# Fitting an antibody to a mixed surface on an Aeromonas protein

A surface that mixes oily side chains with charged and polar ones poses a problem for a binder, which must cover the first kind without stranding the second away from water. This site, on an RT0821/Lpp0805 family surface protein from Aeromonas, offered such a mixture across helices, strands and loops. The binder was an antibody Fv, with its heavy chain (HC) and light chain (LC) each numbered sequentially. All structures and outcomes here came from computational prediction, not from experiment.

Target sequence: MMRTLIPLLALWLAACANQNQPPLYQEMNEADVRLANQTLQQALQERSKGETLTWSNVENRHFGSITPLRTFRQQSGLYCRDYREDLYIGTRHQTWQDTACRHHSGRWLPLRG

Starting design: VH: EVQLVESGGGLVQPGGSLRLSCAASGFTLSNYDMNWVRQAPGKGLEWVSYIMSISGLKYYADSVKGRFTISRDNAKNSLYLQMNSLRAEDTAVYYCARDGPLVPYSPHFFALDYWGQGTLVTVSS VL: DIVMTQSPLSLPVTPGEPASISCRSSQSLNFFNRYTFLDWYLQKPGQSPQLLIYLASNRASGVPDRFSGSGSGTDFTLKISRVEAEDVGVYYCMQSLKRPTFGQGTRLEIK

Co-folded model of the target and the binder:
Amino acid sequence: MMRTLIPLLALWLAACANQNQPPLYQEMNEADVRLANQTLQQALQERSKGETLTWSNVENRHFGSITPLRTFRQQSGLYCRDYREDLYIGTRHQTWQDTACRHHSGRWLPLRG
Amino acid sequence: EVQLVESGGGLVQPGGSLRLSCAASGFTLSNYDMNWVRQAPGKGLEWVSYIMSISGLKYYADSVKGRFTISRDNAKNSLYLQMNSLRAEDTAVYYCARDGPLVPYSPHFFALDYWGQGTLVTVSS
Amino acid sequence: DIVMTQSPLSLPVTPGEPASISCRSSQSLNFFNRYTFLDWYLQKPGQSPQLLIYLASNRASGVPDRFSGSGSGTDFTLKISRVEAEDVGVYYCMQSLKRPTFGQGTRLEIK
């Protein structure tokens, strides 16, 4: 069955990538981290659901993005937003979701990290 | 090496004005939330004002709201506090202080990790 | 505003002995179950304040192991396991869950 070789190889590569990859955020330097934080704050403050904001580090060509998802209010009145974060380092890419809630100072604080 | 140096303090009459400066070195000031904190002679610490790095939102203690204005000049890497309608109760050493760095997954939020040496403001006739 | 109450206000200690400082807040300082917005500062004589502990229990860079912070909600403690002469000064707790407010300070002195 010649048709199944490509699907099996692709599935095997995806499984190996998931098992063998450490979190890409561990490879971020201080400048990457600062850009990502700034982008998170701006996206959650200003962007609508689905409106992606990107950052790029010209020194090392790392880049990433924040995409706001649903916005909701806690019973206490605090605003929270779900969001998707994407990180690109070289040819590798990772994505994850988190929730951030707005602190009294106006900062959005991730709840899961 | 991170440093913060306040200047602009001095003797001023009630109702007068002063502008405090805080020169930052060893880091880019606009990447950090910045604070003014004061200490009256022989007294404890009192938070005065805060400016958010990203949005530029400004916050003030009730005791100074409407009279003090926090600002920054990114080109000079400097923080300012414009103090108007000064009162005797405003007599204090004024410190600028940096909130901890904005890093993903870091618990350093809202910690005043670096402080300047302070500048004395005396409000008296 | 959130009121921060420290005790004791004056703490004479013998070098080499432990010391403990209490800080209580008028409302919980927990932000969900992820952050506890309580910091500790030391102001040595003639110096500006320095950060000791952030988020209730984390030592700031360069702070010796003899300092430890604990607590959550409304009750917090700073402990010094073995007081040294360089530890003299005024200790402040601060909350930043809302507009920052400090405790009154605890003066630690060698007796």

In the starting model, HC Asp33 and HC Asp99 formed salt bridges with target Arg107, while the aromatic rings of the light chain's first binding loop, CDR-L1, covered target Leu78, Cys101, His103 and Leu109. This design served as the current lead for the first trial.

## Trial 1: prolines in CDR-H3

HC Pro101→Phe + HC Pro104→Tyr was predicted to stabilize the complex and became the current lead. Pro101 had made no consistent contact, whereas phenylalanine lay against target Gln41, Arg107 and Leu109. Pro104 had only grazed target Val33, but tyrosine reached Met28, Val33, Ala36 and Asn37 and hydrogen-bonded to Glu85. The neighboring HC Leu102 and Val103 also gained contacts. The rings probably filled unused space, and removing the prolines may have let the loop settle, though this trial could not apportion the credit.

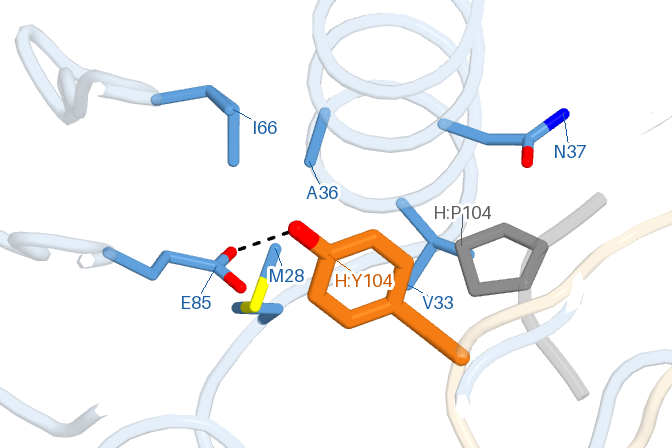
HC Pro104→Tyr near target Met28, Val33, Ala36, Asn37 and Glu85, with the old side chain gray, the new one orange and target residues blue. Dashes in these pictures mark polar contacts in a single prediction; the text goes by what most predictions agree on, which may be fewer bonds.

## Trial 2: aromatic exchanges in both chains

HC Tyr104→His + LC Phe31→Tyr was predicted to destabilize the complex, so the current lead stayed. Histidine kept the hydrogen bond to target Glu85 but lost Met28 and Val33. LC Tyr31 gave up packing against target Cys101 and hydrogen-bonded to the backbone from Cys101 to His103. The added polar bonds apparently did not repay the lost nonpolar contact.

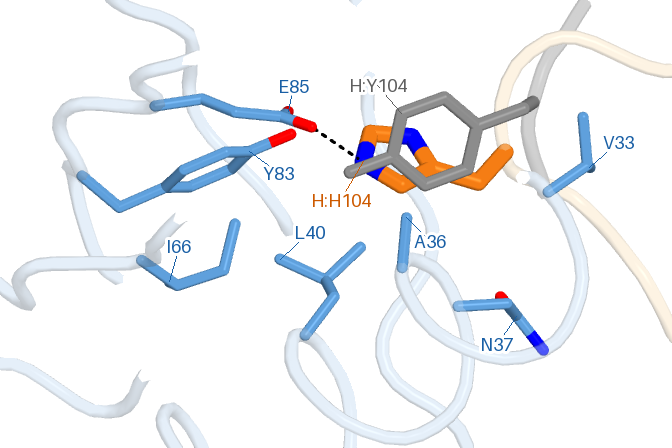
HC Tyr104→His beside target Val33, Ala36, Asn37 and Glu85.

## Trial 3: side-chain size at HC 101

On its own, HC Phe101→Val was predicted to destabilize the complex and was dropped. Where the ring had spanned target Gln41, Arg107 and Leu109, valine merely brushed Arg107. Both side chains are hydrophobic, so the position seemed to need the reach and flat face of a ring.

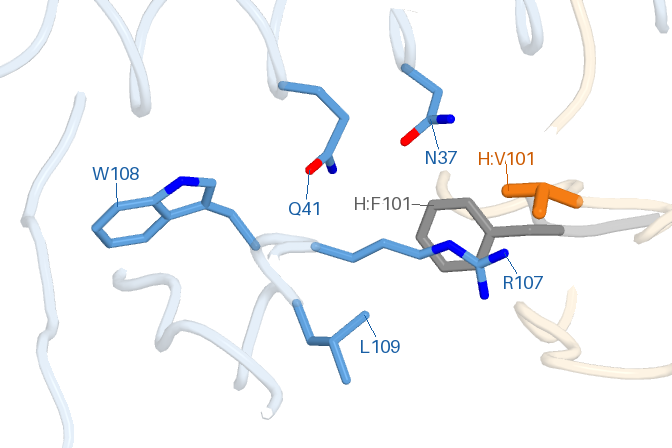
HC Phe101→Val near target Gln41, Arg107 and Leu109.

## Trial 4: a charge in CDR-L1

With LC Phe31→Glu, the prediction was again a destabilized complex, and phenylalanine was kept. Its ring had covered target Leu78, Cys101, His103 and Leu109, while glutamate made only a glancing contact with Leu78. A carboxylate is costly to pull out of water, and this largely nonpolar patch probably offered little in return. New CDR-H3 contacts did not compensate.

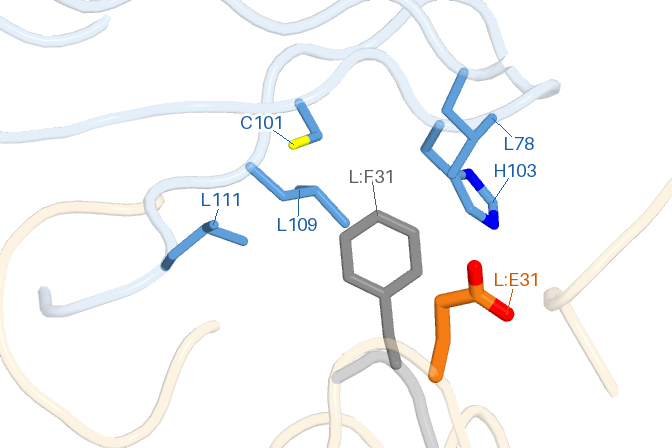
LC Phe31→Glu beside target Leu78, Cys101, His103 and Leu109.

## Trial 5: CDR-H3, CDR-L1 and CDR-L3 together

HC Ser106→Ile + LC Phe32→Tyr + LC Arg34→Val + LC Lys98→Asn was predicted to destabilize the complex severely, and none was carried forward. HC 106 made no lasting contact in either form. LC Val34 still touched target Leu111, and LC Asn98 added a backbone hydrogen bond to target His104. However, LC Tyr32 and Phe31 both lost target Cys101, and LC Ser96 lost its backbone bond to target His103. The light chain may have sat less snugly, but no single substitution could be blamed.

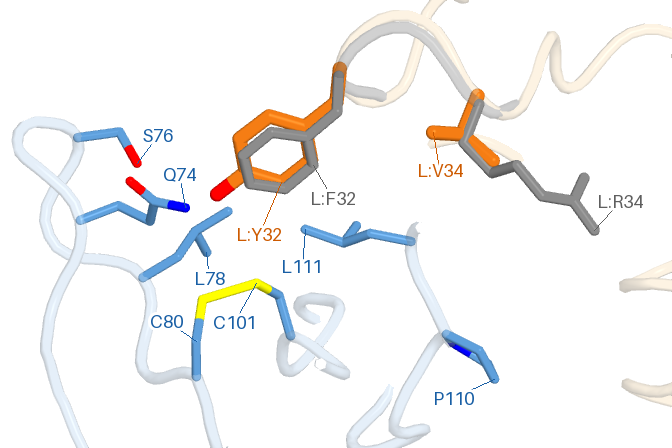
LC Phe32→Tyr and LC Arg34→Val near target Gln74, Leu78, Cys101 and Leu111.

## Trial 6: side-chain size at LC 32

LC Phe32→Ser was predicted to stabilize the complex, and the variant took over as the current lead. Serine traded the ring's packing against target Gln74, Leu78, Cys101 and Leu111 for a hydrogen bond to Gln74, while LC Phe31 gained contact with target Arg102. The contacts alone did not clearly explain the gain. One possibility was that a small neighbor let Phe31 seat itself better.

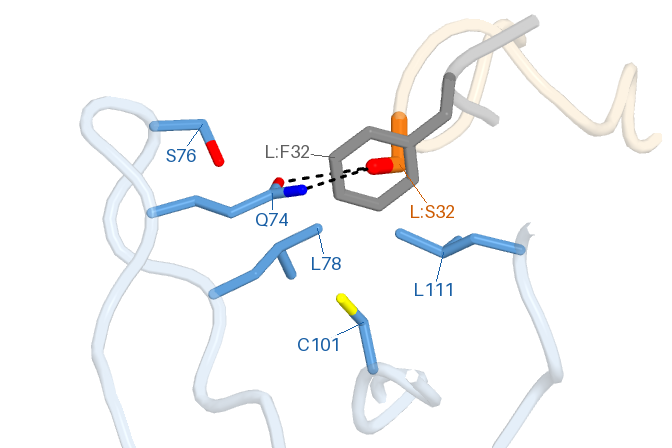
LC Phe32→Ser near target Gln74, Leu78, Cys101 and Leu111.

## Trial 7: charges and polar groups across three loops

HC Met52→Asn + HC Tyr105→Lys + HC Phe109→Glu + LC Arg99→Leu was predicted to stabilize the complex, so all four entered the current lead. The antibody shifted on the target. HC Asn52 replaced methionine's packing against target Ser105 and Gly106 with a hydrogen bond to the Ser105 backbone. HC Tyr105 had been lying against target Thr4, Leu5 and Val33, whereas lysine rested on Tyr25 and formed a salt bridge with Glu85.

HC 109, previously almost out of contact, now formed a salt bridge with target Arg34, although it also approached the like charge of Glu30. LC 99 remained marginal. Complementary charges plausibly helped, but their effect could not be separated from the other substitutions or the shift.

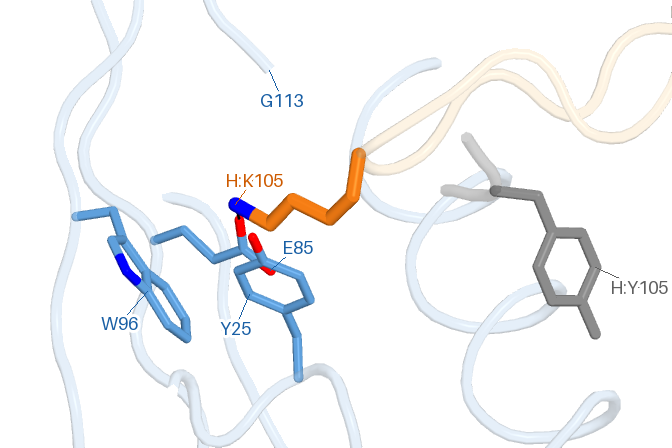
HC Tyr105→Lys near target Tyr25, Glu85 and Trp96, with the old binder laid onto the new pose.

## Trial 8: tyrosines in both chains

A large destabilization was predicted for HC Tyr104→Leu + LC Tyr35→Phe, and the current lead was unchanged. Leucine touched target Ala36, Asn37 and Leu40, but lost Met28, Val33 and the hydrogen bonds to Asn37 and Glu85. LC Phe35 kept target Leu109 but lost both packing and a backbone bond with Pro110. HC Asp99 and Gly100 also lost their backbone bonds to target Arg107. Each substitution removed a hydroxyl that had a partner, which probably contributed to the cost.

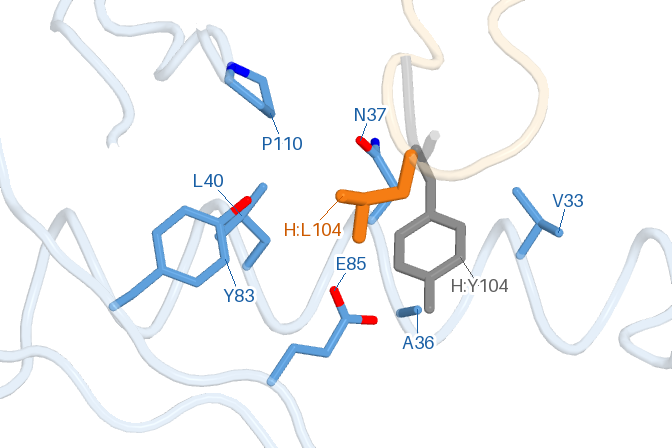
HC Tyr104→Leu beside target Val33, Ala36, Asn37, Leu40 and Glu85.

## Trial 9: the backbone at HC 102

The single substitution HC Leu102→Pro was predicted to destabilize the complex sharply and was discarded. Leucine had lain along the target helix at Val33, Arg34 and Asn37, while proline scarcely reached Asn37. The backbone bond from HC Asp99 to target Arg107 also disappeared. Proline restricts the backbone and lacks an amide hydrogen, so it may have distorted the loop as well as removing contact.

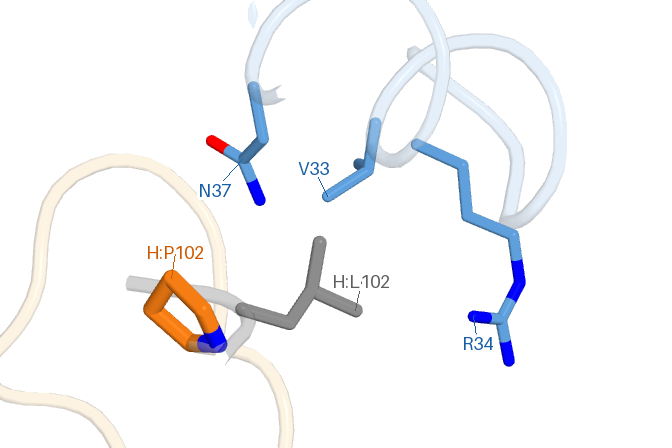
HC Leu102→Pro beside target Val33, Arg34 and Asn37.

## Trial 10: starting residues in CDR-H3

Restoring two original residues, HC Phe101→Pro + HC Glu109→Phe, was predicted to destabilize the complex greatly, so neither was kept. Proline lost the packing against target Gln41, Arg107 and Leu109 and a backbone bond to Asn37. HC Phe109 gained a backbone bond to target Arg107 but gave up the Arg34 salt bridge. The result agreed with trial 3 on the value of the ring at HC 101, while leaving the share of HC 109 uncertain.

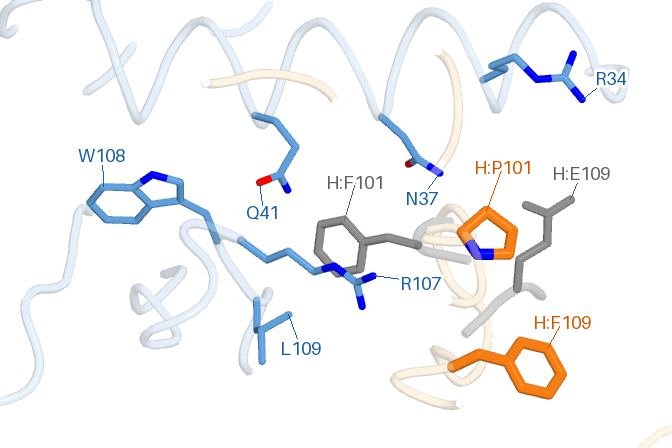
HC Phe101→Pro and HC Glu109→Phe near target Arg34, Asn37, Gln41, Arg107 and Leu109.

## Trial 11: polarity changes in both chains

The set HC Tyr104→Arg + HC Glu109→Leu + LC Phe37→Leu + LC Leu97→Gln was predicted to destabilize the complex and did not replace the current lead. Arginine formed a salt bridge with target Glu85 but, of tyrosine's packing partners, kept only Val33. HC Leu109 found no stable partner. LC Leu37 lost the ring's hold on target His103 and Leu109, and LC Gln97 lost backbone bonds to target His103 and His104. One new charge pair seemed unable to offset such widespread losses.

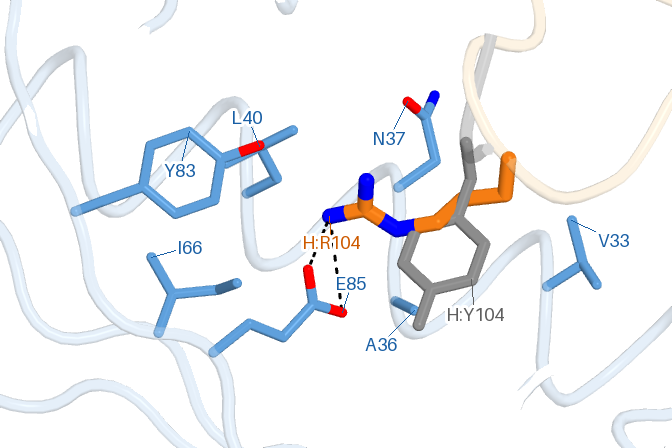
HC Tyr104→Arg beside target Val33, Ala36, Asn37 and Glu85.

## Trial 12: bulkier side chains and a proline

For HC Ser55→Leu + HC Val103→Pro + HC Lys105→Arg + LC Ser32→Phe, the complex was predicted to be destabilized, and the set was rejected. HC Leu55 added contact with target Gly106, and HC Arg105 kept the Glu85 salt bridge while reaching Trp96 and the Gly113 backbone. LC Phe32 regained its former packing. HC Pro103 touched target Asn37 and Leu109 but lost the backbone bond to Asn37, and HC Tyr50, Ile54 and Tyr59 each lost an interaction. Those losses, or the reversal of trial 6, may have outweighed the extra contact.

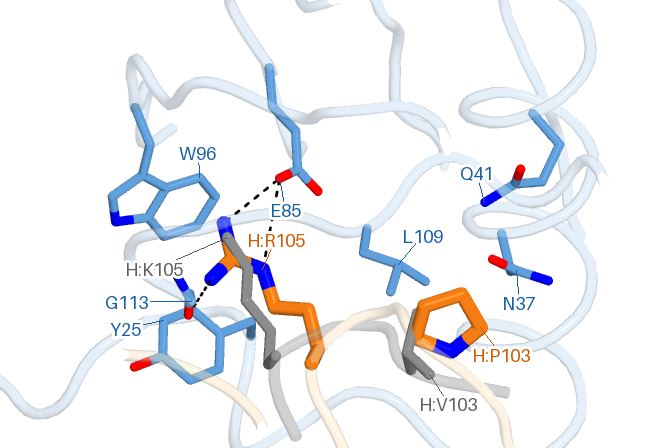
HC Lys105→Arg and HC Val103→Pro near target Tyr25, Asn37, Glu85, Trp96, Leu109 and Gly113.

## Trial 13: ring placement in the heavy chain

HC Leu57→Phe + HC Tyr104→Asn was predicted to destabilize the complex, leaving the current lead in place. HC 57 only skimmed the target loop around Ser105 in either form. Asparagine made just a faint contact with target Val33, losing tyrosine's packing and its bond to Glu85. The short amide was the likelier cause, although it was not tested alone.

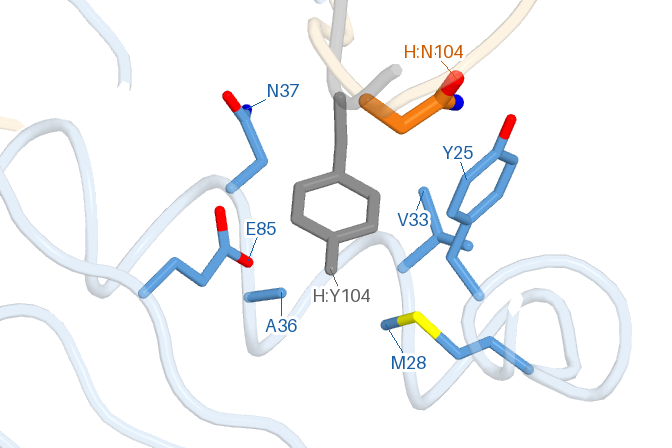
HC Tyr104→Asn near target Met28, Val33, Ala36, Asn37 and Glu85.

## Trial 14: a ring at HC 110

HC Phe110→Leu was predicted to destabilize the complex, and phenylalanine stayed. Both side chains hardly met target Arg107, so direct contact did not explain the result. HC Asp99 and Gly100 lost their backbone bonds to Arg107, suggesting that the ring supported the shape of CDR-H3.

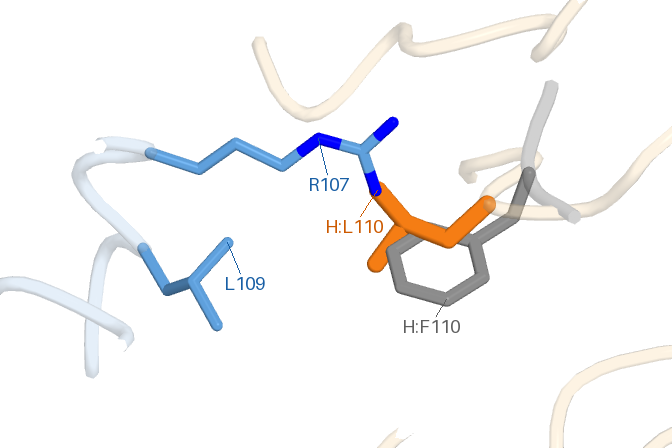
HC Phe110→Leu near target Arg107 and Leu109.

## What this target wants from a binder

The best design was the one from trial 7, carrying HC Met52→Asn + HC Pro101→Phe + HC Pro104→Tyr + HC Tyr105→Lys + HC Phe109→Glu + LC Phe32→Ser + LC Arg99→Leu. Its interface was modelled with confidence, and it was predicted to form a far more stable complex than the starting design.

Final design: VH: EVQLVESGGGLVQPGGSLRLSCAASGFTLSNYDMNWVRQAPGKGLEWVSYINSISGLKYYADSVKGRFTISRDNAKNSLYLQMNSLRAEDTAVYYCARDGFLVYKSPHEFALDYWGQGTLVTVSS VL: DIVMTQSPLSLPVTPGEPASISCRSSQSLNFSNRYTFLDWYLQKPGQSPQLLIYLASNRASGVPDRFSGSGSGTDFTLKISRVEAEDVGVYYCMQSLKLPTFGQGTRLEIK

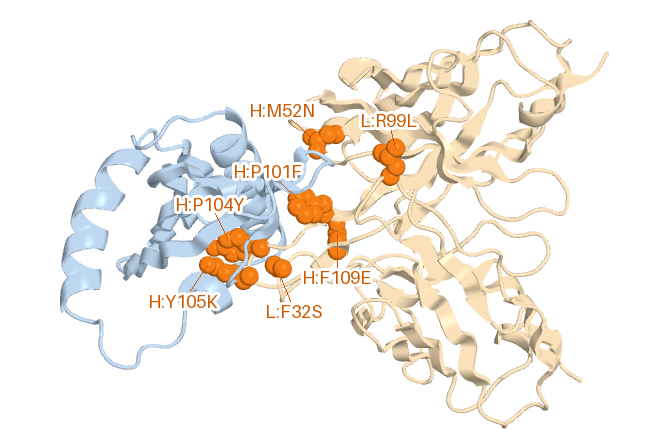
The whole final complex, with the target pale blue, the binder pale orange and side chains that differ from the start shown as orange spheres.

The predictions favored a CDR-H3 that fitted closely against the target's helix and strands, with a ring at HC 101, leucine at HC 102 and Phe110 as probable support. At HC 104, tyrosine combined broad packing with a bond to target Glu85. Every variant that replaced it fared worse, though each also carried other substitutions.

The favored design also paired charges: HC Asp33 and Asp99 with target Arg107, HC Lys105 with target Glu85, and HC Glu109 with target Arg34. HC Asn52 bonded to the backbone of target Ser105. On the light chain, the predictions favored phenylalanine at LC 31 beside a small serine at LC 32, with Tyr35 and Phe37 retained over target Leu109.

They disfavored proline at HC 101 to 103, most clearly at 102, along with an acid at LC 31, smaller replacements for the CDR-H3 rings at 101, 104 and 110, and added contact that came at the expense of backbone hydrogen bonds.